User: The target is a tail assembly chaperone from Azospirillaceae.

Target sequence: MGANVVIGGTDYPVPPMNFAALKAAWADIKGLPMLTDPVDQASAGIRIVAAALKSTAPDLTAEAIEQKLAATEFPALVSAVVGILRESGLIPTGEPIPQAGSSMTSTT

Starting binder sequence: SPLAAIANIVAMSYLIILILGMIDDKDYKREAIHKQRAVLLKARRTLEEMPEDTEERRRLLRQVNEMLAEFDRMLERLDQ

The predicted pose of the binder on its target:
């Protein structure tokens, strides 16, 4: 299912990340668990969303999102990042895409 | 607002769990888990010290404890 983010009160649909978007955001995705400063964590999350939005809303750069995002909108933005990453499912961790064919039906 | 900050921490913990599921480096995962556990323990202490016993406080405390339990299970799997 696609994710939506609300930025400055405006709802933006977030397309699935293609590999170029994932590659661009990879440093932020992989590095985020090591950050302990909430500002750095937020900035990384914002950059990941900006990478996902680049194809459909290119003016919504990370800098623009930082200026528009209300504090109350941040948990929903993080939830959208979770949804984006789950839909991508195929982020490499040292292996290629897990399979090219059908996956498990009705199960994990 | 301390409730809002803790809600953000819970959301971030969920994201970190997802990201760590994609990483195979055990030493990296162990370090990241300990870092986020420390953040969650501070959040739990903040919630426990709040004078108001609101429904949102109770919900967040439950969520923080669930995240801590999940990180503990991840550590057990890494340590065998």
């Amino acid at each position: 299912m696609g994710a939506n983010v609300v930025i400055g009160g405006t709802d933006y649909p977030v397309p699935p990340m293609n590999f170029a978007a994932l590659k661009a955001a990879w440093a932020d995705i992989k590095g985020l668990p090591m950050l302990t400063d909430p500002v750095d964590q937020a900035s990384a999350g914002i950059r990941i969303v900006a990478a996902a939005l680049k194809s459909t809303a290119p003016d919504l750069t990370a800098e623009a999102i930082e200026q528009k995002l209300a504090a109350t909108e941040f948990p929903a933005l993080v939830s959208a990042v979770v949804g984006i990453l789950r839909e991508s499912g195929l982020i490499p961790t040292g292996e290629p895409i897990p399979q090219a064919g059908s996956s498990m039906t009705s199960t994990t | 607002s301390p409730l809002a900050a803790i809600a953000n921490i819970v959301a971030m913990s969920y994201l970190i769990i997802l990201i760590l599921g994609m990483i195979d480096d055990k030493d990296y995962k162990r370090e990241a888990i300990h870092k986020q556990r420390a953040v969650l323990l501070k959040a739990r202490r903040t919630l426990e010290e709040m004078p108001e016993d609101t429904e949102e406080r109770r919900r967040l405390l439950r969520q923080v404890n669930e995240m801590l339990a999940e990180f503990d299970r991840m550590l057990e799997r890494l340590d065998q």

Model: All structures and effects on binding here are computed predictions, not measurements.

User: I need a binder at least as good as the starting design. Does the Y28I variant clear that bar?

Model: No, it is predicted to fall short. Tyr28, on the binder's second helix, hydrogen-bonds to the backbone of target Lys30 and rests against target Met34. Isoleucine cannot make that bond and only grazes Met34, so it probably lacks the reach needed here.

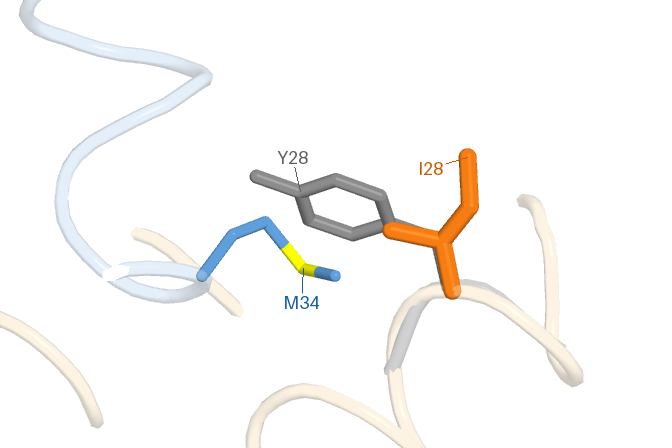
Y28I beside target Met34, with the old binder overlaid on the new pose, the old side chain gray, the new one orange and target residues blue. Only one of the repeated predictions is pictured each time, with dashes for its possible hydrogen bonds; some don't hold up in repeat predictions, and the text doesn't count them.

User: Is binding to the target enhanced by A32F?

Model: No, predicted binding is greatly diminished. Ala32, on the binder's second helix, sits against target Pro33 and Met34. With phenylalanine there is no reliable pose to inspect, but the space may suit only a small side chain.

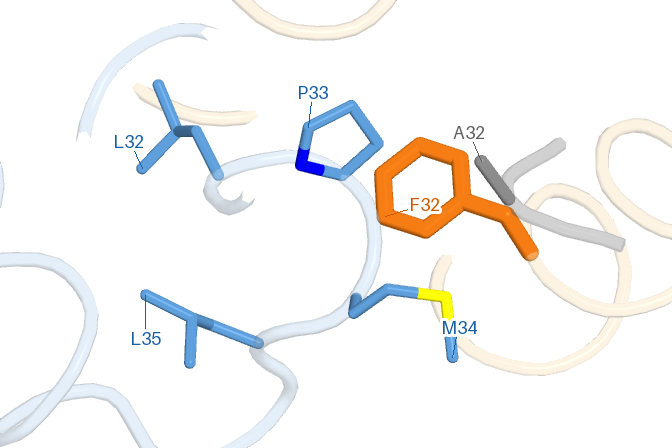
A32F with target Leu32, Pro33, Met34 and Leu35.

User: Is complex formation favoured or disfavoured by M22I?

Model: Favoured, in the prediction. On the binder's first helix, Met22 contacts target Leu85 and Ile91, whereas Ile22 meets Trp26 and Leu90. The pose shifts, and binder Gln36 gains hydrogen bonds to the backbone of target Pro33 and Leu35. The benefit could come from the branched side chain's hydrophobic fit, the new bonds, or both. M22I is carried forward.

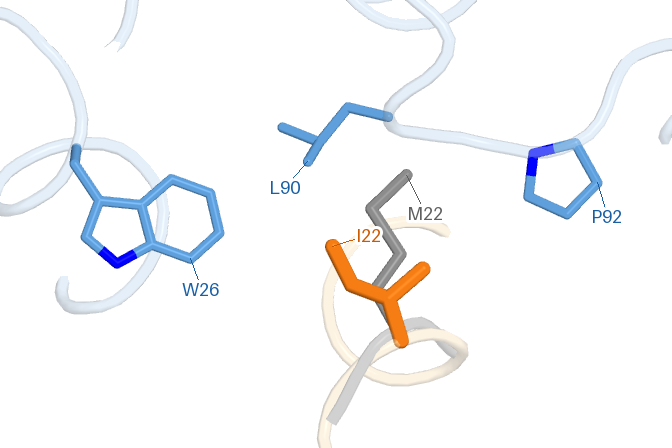
M22I near target Trp26, Leu90 and Pro92, with the old binder overlaid on the new pose.

User: Is L15I harmful or helpful?

Model: Harmful, the prediction suggests. Leu15, on the binder's first helix, lies against target Val78, Val81 and Val82; isoleucine loses Val82. The binder moves, bringing its Ile9 onto target Pro38 but breaking the Gln36 hydrogen bonds. Both side chains are equally large and hydrophobic, so shape seems to matter.

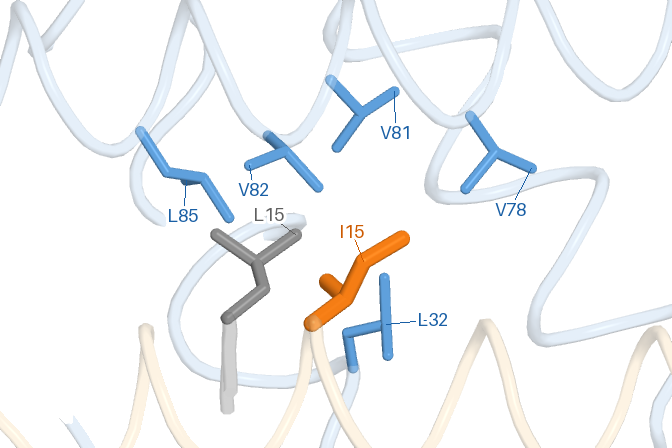
L15I among target Leu32, Val78, Val81, Val82 and Leu85.

User: If the Y14H variant were made, would it lose grip on the target?

Model: No, its grip is expected to tighten. Tyr14, on the binder's first helix, has no consistent partner. The smaller histidine ring meets target Pro98, and binder Leu15 also reaches target Leu32. Either contact might contribute. The best design so far now carries M22I+Y14H.

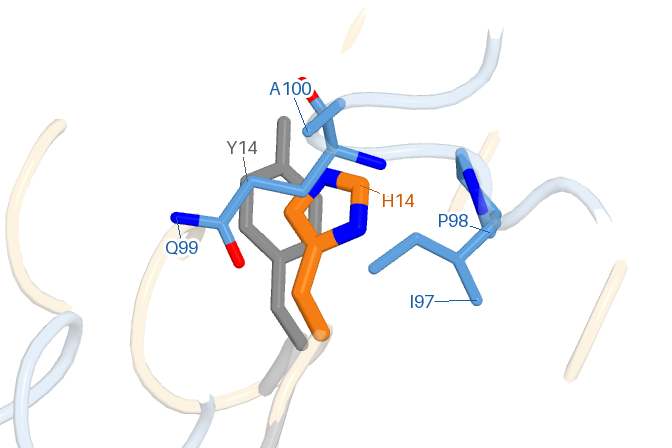
Y14H beside target Ile97, Pro98, Gln99 and Ala100.

User: Does L20A at least match the best design so far?

Model: No, it is predicted to fall far short. Leu20, on the binder's first helix, covers target Pro33, while alanine makes no lasting contact. Binder His14 also loses target Pro98, and binder Ile19 loses target Leu32. Binder Ile23 gains target Trp26, and binder Tyr28 gains Lys30 and Pro33 packing, but these apparently cannot replace leucine's cover of the nonpolar proline ring.

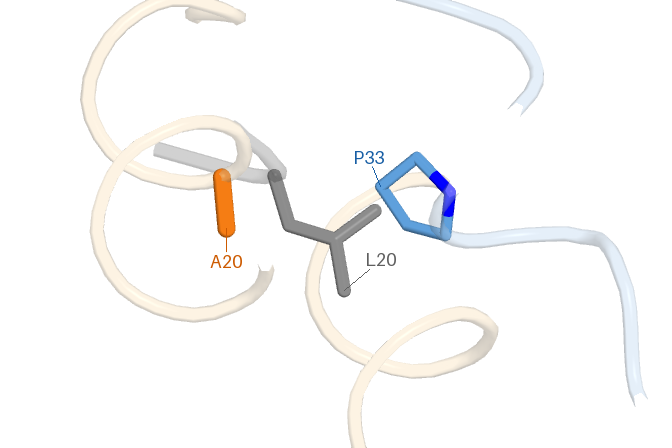
L20A next to target Pro33.

User: Does K35V enhance binding?

Model: No, it diminishes predicted binding. Lys35, on the binder's second helix, spans target Met34 and Thr36; valine reaches only Met34. In the altered pose, binder Gln36 packs against target Pro33 and hydrogen-bonds to Gln41, while binder His14 leaves Pro98. Lysine's length may be useful, as may its greater compatibility with a helix.

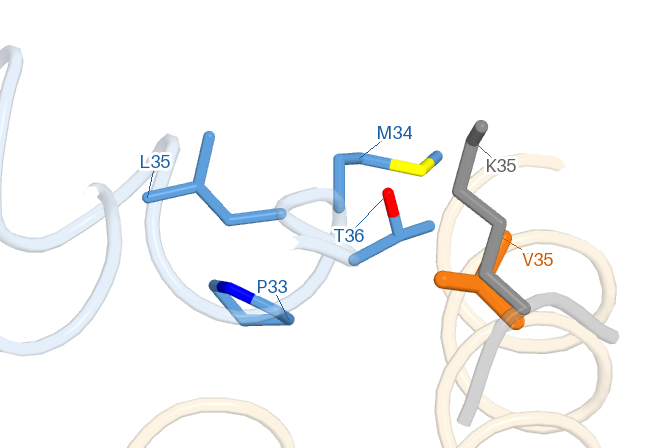
K35V with target Pro33, Met34, Leu35 and Thr36.

User: Does L18A favour or disfavour the complex?

Model: It strongly disfavours the modelled complex. In the best design so far, Leu18 extends from the first helix to target Val82, Ile91 and Ile97. Alanine keeps only Val82, and binder Gln36 loses its backbone hydrogen bonds. This hydrophobic patch seems to need a side chain long enough to bridge it.

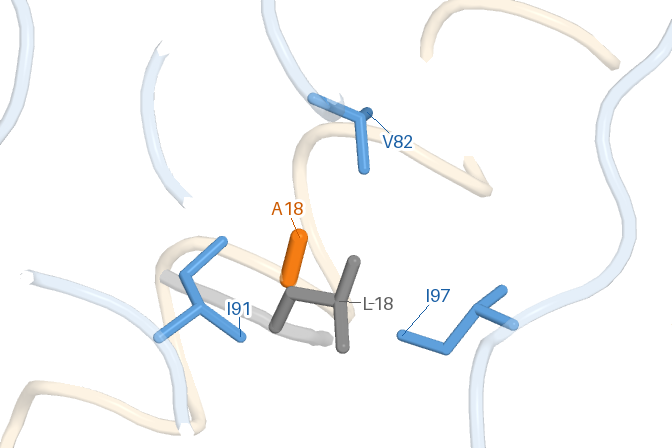
L18A with target Val82, Ile91 and Ile97.

User: Is A32M helpful or harmful?

Model: Very harmful, by the prediction. Methionine touches target Pro33 and Met34 just as the binder's alanine does, but the pose changes. Binder Leu18 gains target Leu85 and Arg86, while binder His14, Ile22 and Glu31 lose target Pro98, Leu90 and Met34, respectively. Together with A32F, this suggests that bulk here, even flexible bulk, prevents close seating.

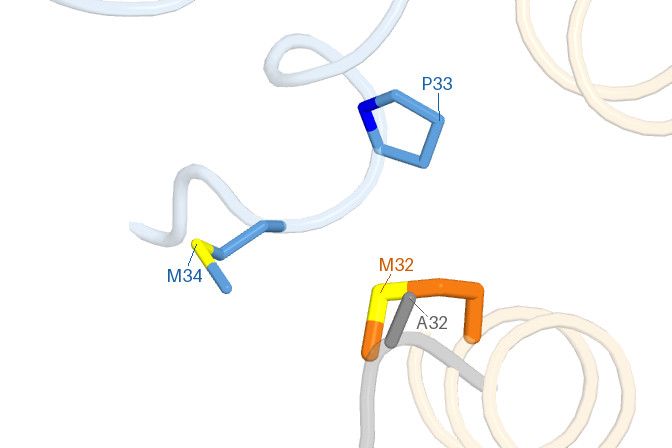
A32M against target Pro33 and Met34.

User: Would the A11G variant lose grip?

Model: No, its predicted grip tightens. Ala11, on the binder's first helix, leans on target Val78, which glycine hardly touches, and binder His14 loses target Pro98. The contacts don't explain the gain, especially as glycine usually destabilises helices. They do suggest that the Pro98 contact is dispensable. The best design so far becomes M22I+Y14H+A11G.

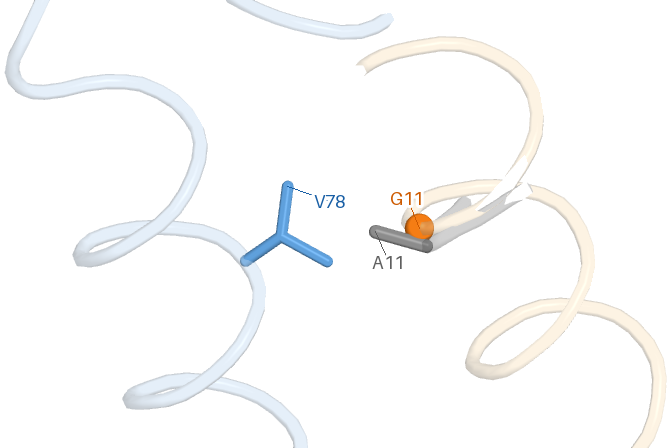
A11G beside target Val78.

User: On this new background, does L15I clear the bar set by the best design so far?

Model: No, it is predicted to miss by a wide margin. Binder Leu15 now contacts target Leu32 as well as Val78, Val81 and Val82. Isoleucine gives up both Leu32 and Val82. Branching next to the backbone probably keeps it from spanning this pocket as leucine does.

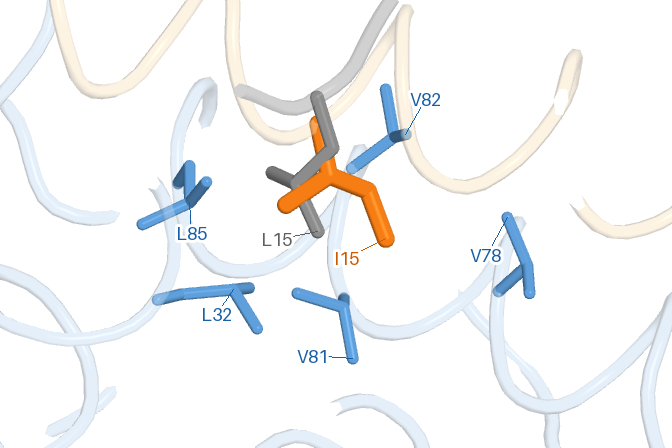
L15I surrounded by target Leu32, Val78, Val81, Val82 and Leu85.

User: Is binding enhanced by I19F?

Model: No, computed binding drops sharply. Ile19, on the binder's first helix, nestles among target Ile29, Leu32, Pro33 and Leu85. Phenylalanine keeps these and adds Ile48 and Val81, yet binder Leu15 loses target Leu32. The ring may disturb its neighbour's packing; reaching more residues need not mean fitting better.

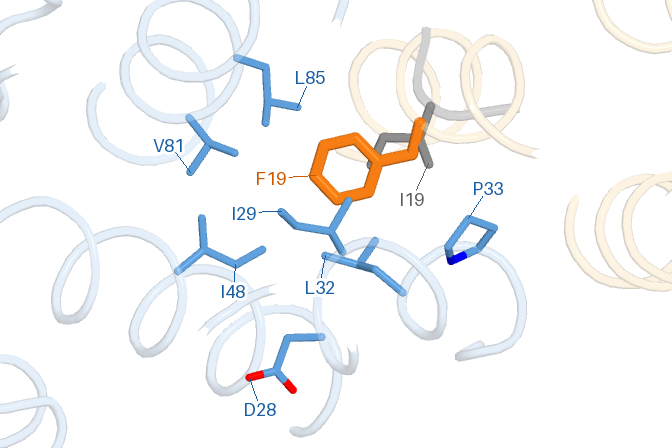
I19F among target Asp28, Ile29, Leu32, Pro33, Ile48, Val81 and Leu85.

User: Is complex formation favoured or disfavoured by Y28H?

Model: Disfavoured, according to the prediction. Histidine retains the binder tyrosine's hydrogen bond to the target Lys30 backbone and its contact with Met34, though binder Leu15 slips off target Leu32. The local contacts leave the decline unexplained. With Y28I also worse, tyrosine's larger ring may matter as well as the bond.

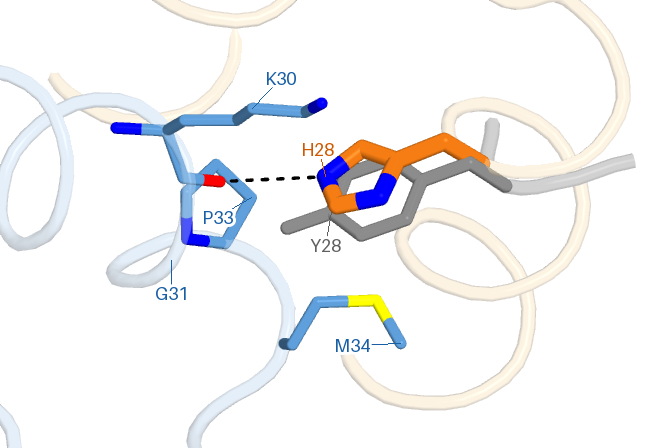
Y28H near target Lys30, Gly31, Pro33 and Met34.

User: Is I19M harmful or helpful?

Model: Harmful, it appears from the prediction. Methionine reaches the same target residues as binder Ile19, namely Ile29, Leu32, Pro33 and Leu85. As with I19F, however, binder Leu15 loses target Leu32. Compact isoleucine may best let these neighbouring side chains share the hydrophobic surface.

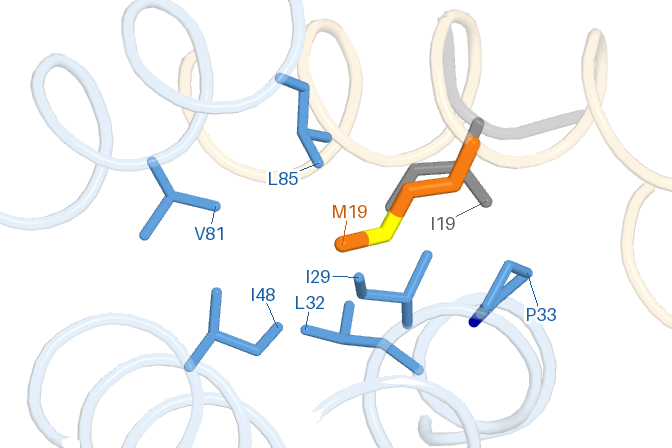
I19M among target Ile29, Leu32, Pro33, Ile48, Val81 and Leu85.

User: If the N8S variant were made, would it lose grip?

Model: Yes, its grip is expected to loosen. Asn8, early in the binder's first helix, lies against target Phe74, and so does serine. The contacts show no clear cause, though asparagine's larger, flat amide might cover the aromatic ring better.

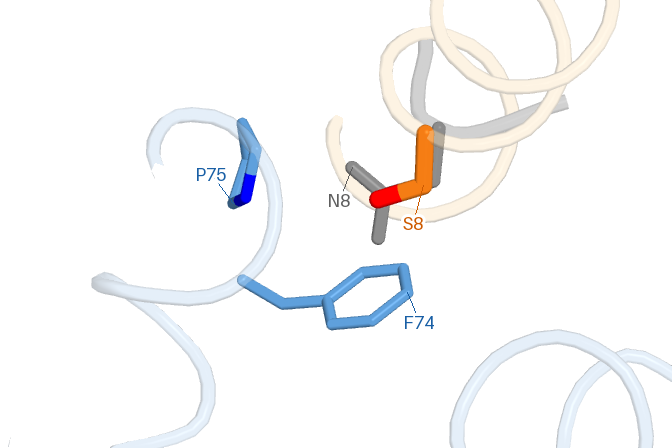
N8S beside target Phe74 and Pro75.

User: Is the L15F variant at least as good as the best design so far?

Model: No, it is predicted to be much worse. Compared with binder Leu15, phenylalanine keeps target Leu32, Val81 and Val82, loses Val78, and adds Ile48 and Leu85. Binder Ile19 meanwhile loses target Leu85, suggesting that the ring intrudes on its space. Binder Met12 gains target Val78, binder Leu18 gains Arg86, and binder Gln36 hydrogen-bonds to Gln41, without making up the difference.

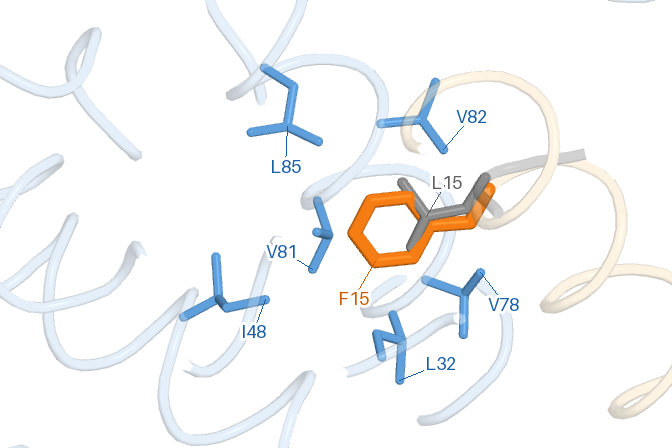
L15F among target Leu32, Ile48, Val78, Val81, Val82 and Leu85.

User: Does L15E enhance binding to the target?

Model: No, predicted binding is diminished. Of the binder leucine's partners, glutamate keeps only target Val82, with a modelled hydrogen bond to its backbone, and adds Ser79. The binder repositions: its Asn8 and Met12 leave target Phe74 for Pro75 and Val78, its Leu18 loses target Ile91, and its Glu66 hydrogen-bonds to the target Gly101 backbone. A carboxylate probably suits the nonpolar pocket poorly, although the penalty is smaller than for isoleucine or phenylalanine on this background.

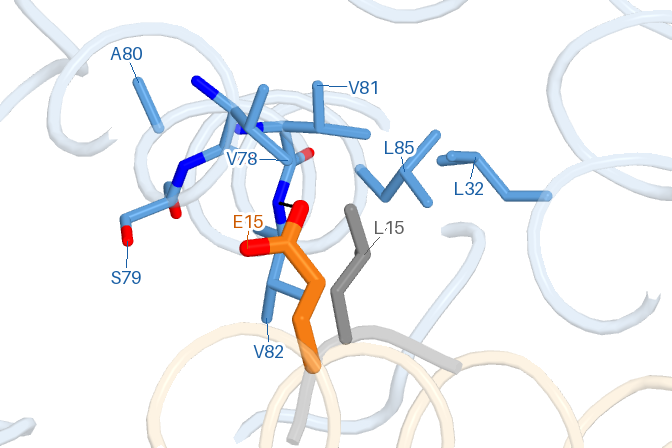
L15E with target Leu32, Val78, Ser79, Ala80, Val81, Val82 and Leu85.

User: Which design is best overall, and what does this target want from a binder?

Model: The best carries A11G+Y14H+M22I. It is predicted to bind far better than the starting design, with a confidently modelled interface.

Final binder sequence: SPLAAIANIVGMSHLIILILGIIDDKDYKREAIHKQRAVLLKARRTLEEMPEDTEERRRLLRQVNEMLAEFDRMLERLDQ

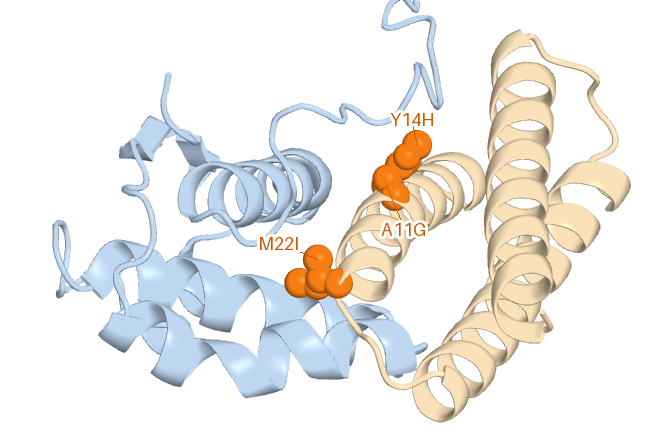
The whole final complex, with the target pale blue, the binder pale orange and side chains that differ from the start as orange spheres.

The predictions favour a first helix of closely fitted aliphatic side chains. Binder Leu15 suits the pocket formed by target Leu32, Val78, Val81 and Val82, and binder Ile19 fits against Ile29, Leu32, Pro33 and Leu85. Around them, binder Leu18 covers target Val82 and Ile91, binder Leu20 covers Pro33, and binder Ile22 meets Trp26 and Leu90. Binder Met12 and Ile16 add packing around target Leu32, though no step tests them. Asparagine is preferred to serine at binder position 8, against target Phe74. Gly11 and His14 are favoured in the binder too, despite having no steady target contact in the final complex.

On the second helix, the predictions favour tyrosine at 28, bonding to the target Lys30 backbone, a small alanine at 32 against target Pro33 and Met34, and lysine over valine at 35 beside Met34. Binder Gln36, itself untested, adds hydrogen bonds to the backbone of target Pro33 and Leu35.

The changes predicted to cost most are bulk at binder position 32, phenylalanine at 15 or 19, isoleucine at 15, and trimming Leu18 or Leu20 to alanine. Glutamate at 15 and methionine at 19 are also best avoided. Across the hydrophobic centre, the predictions favour side chains that fill their own space and leave room for their neighbours.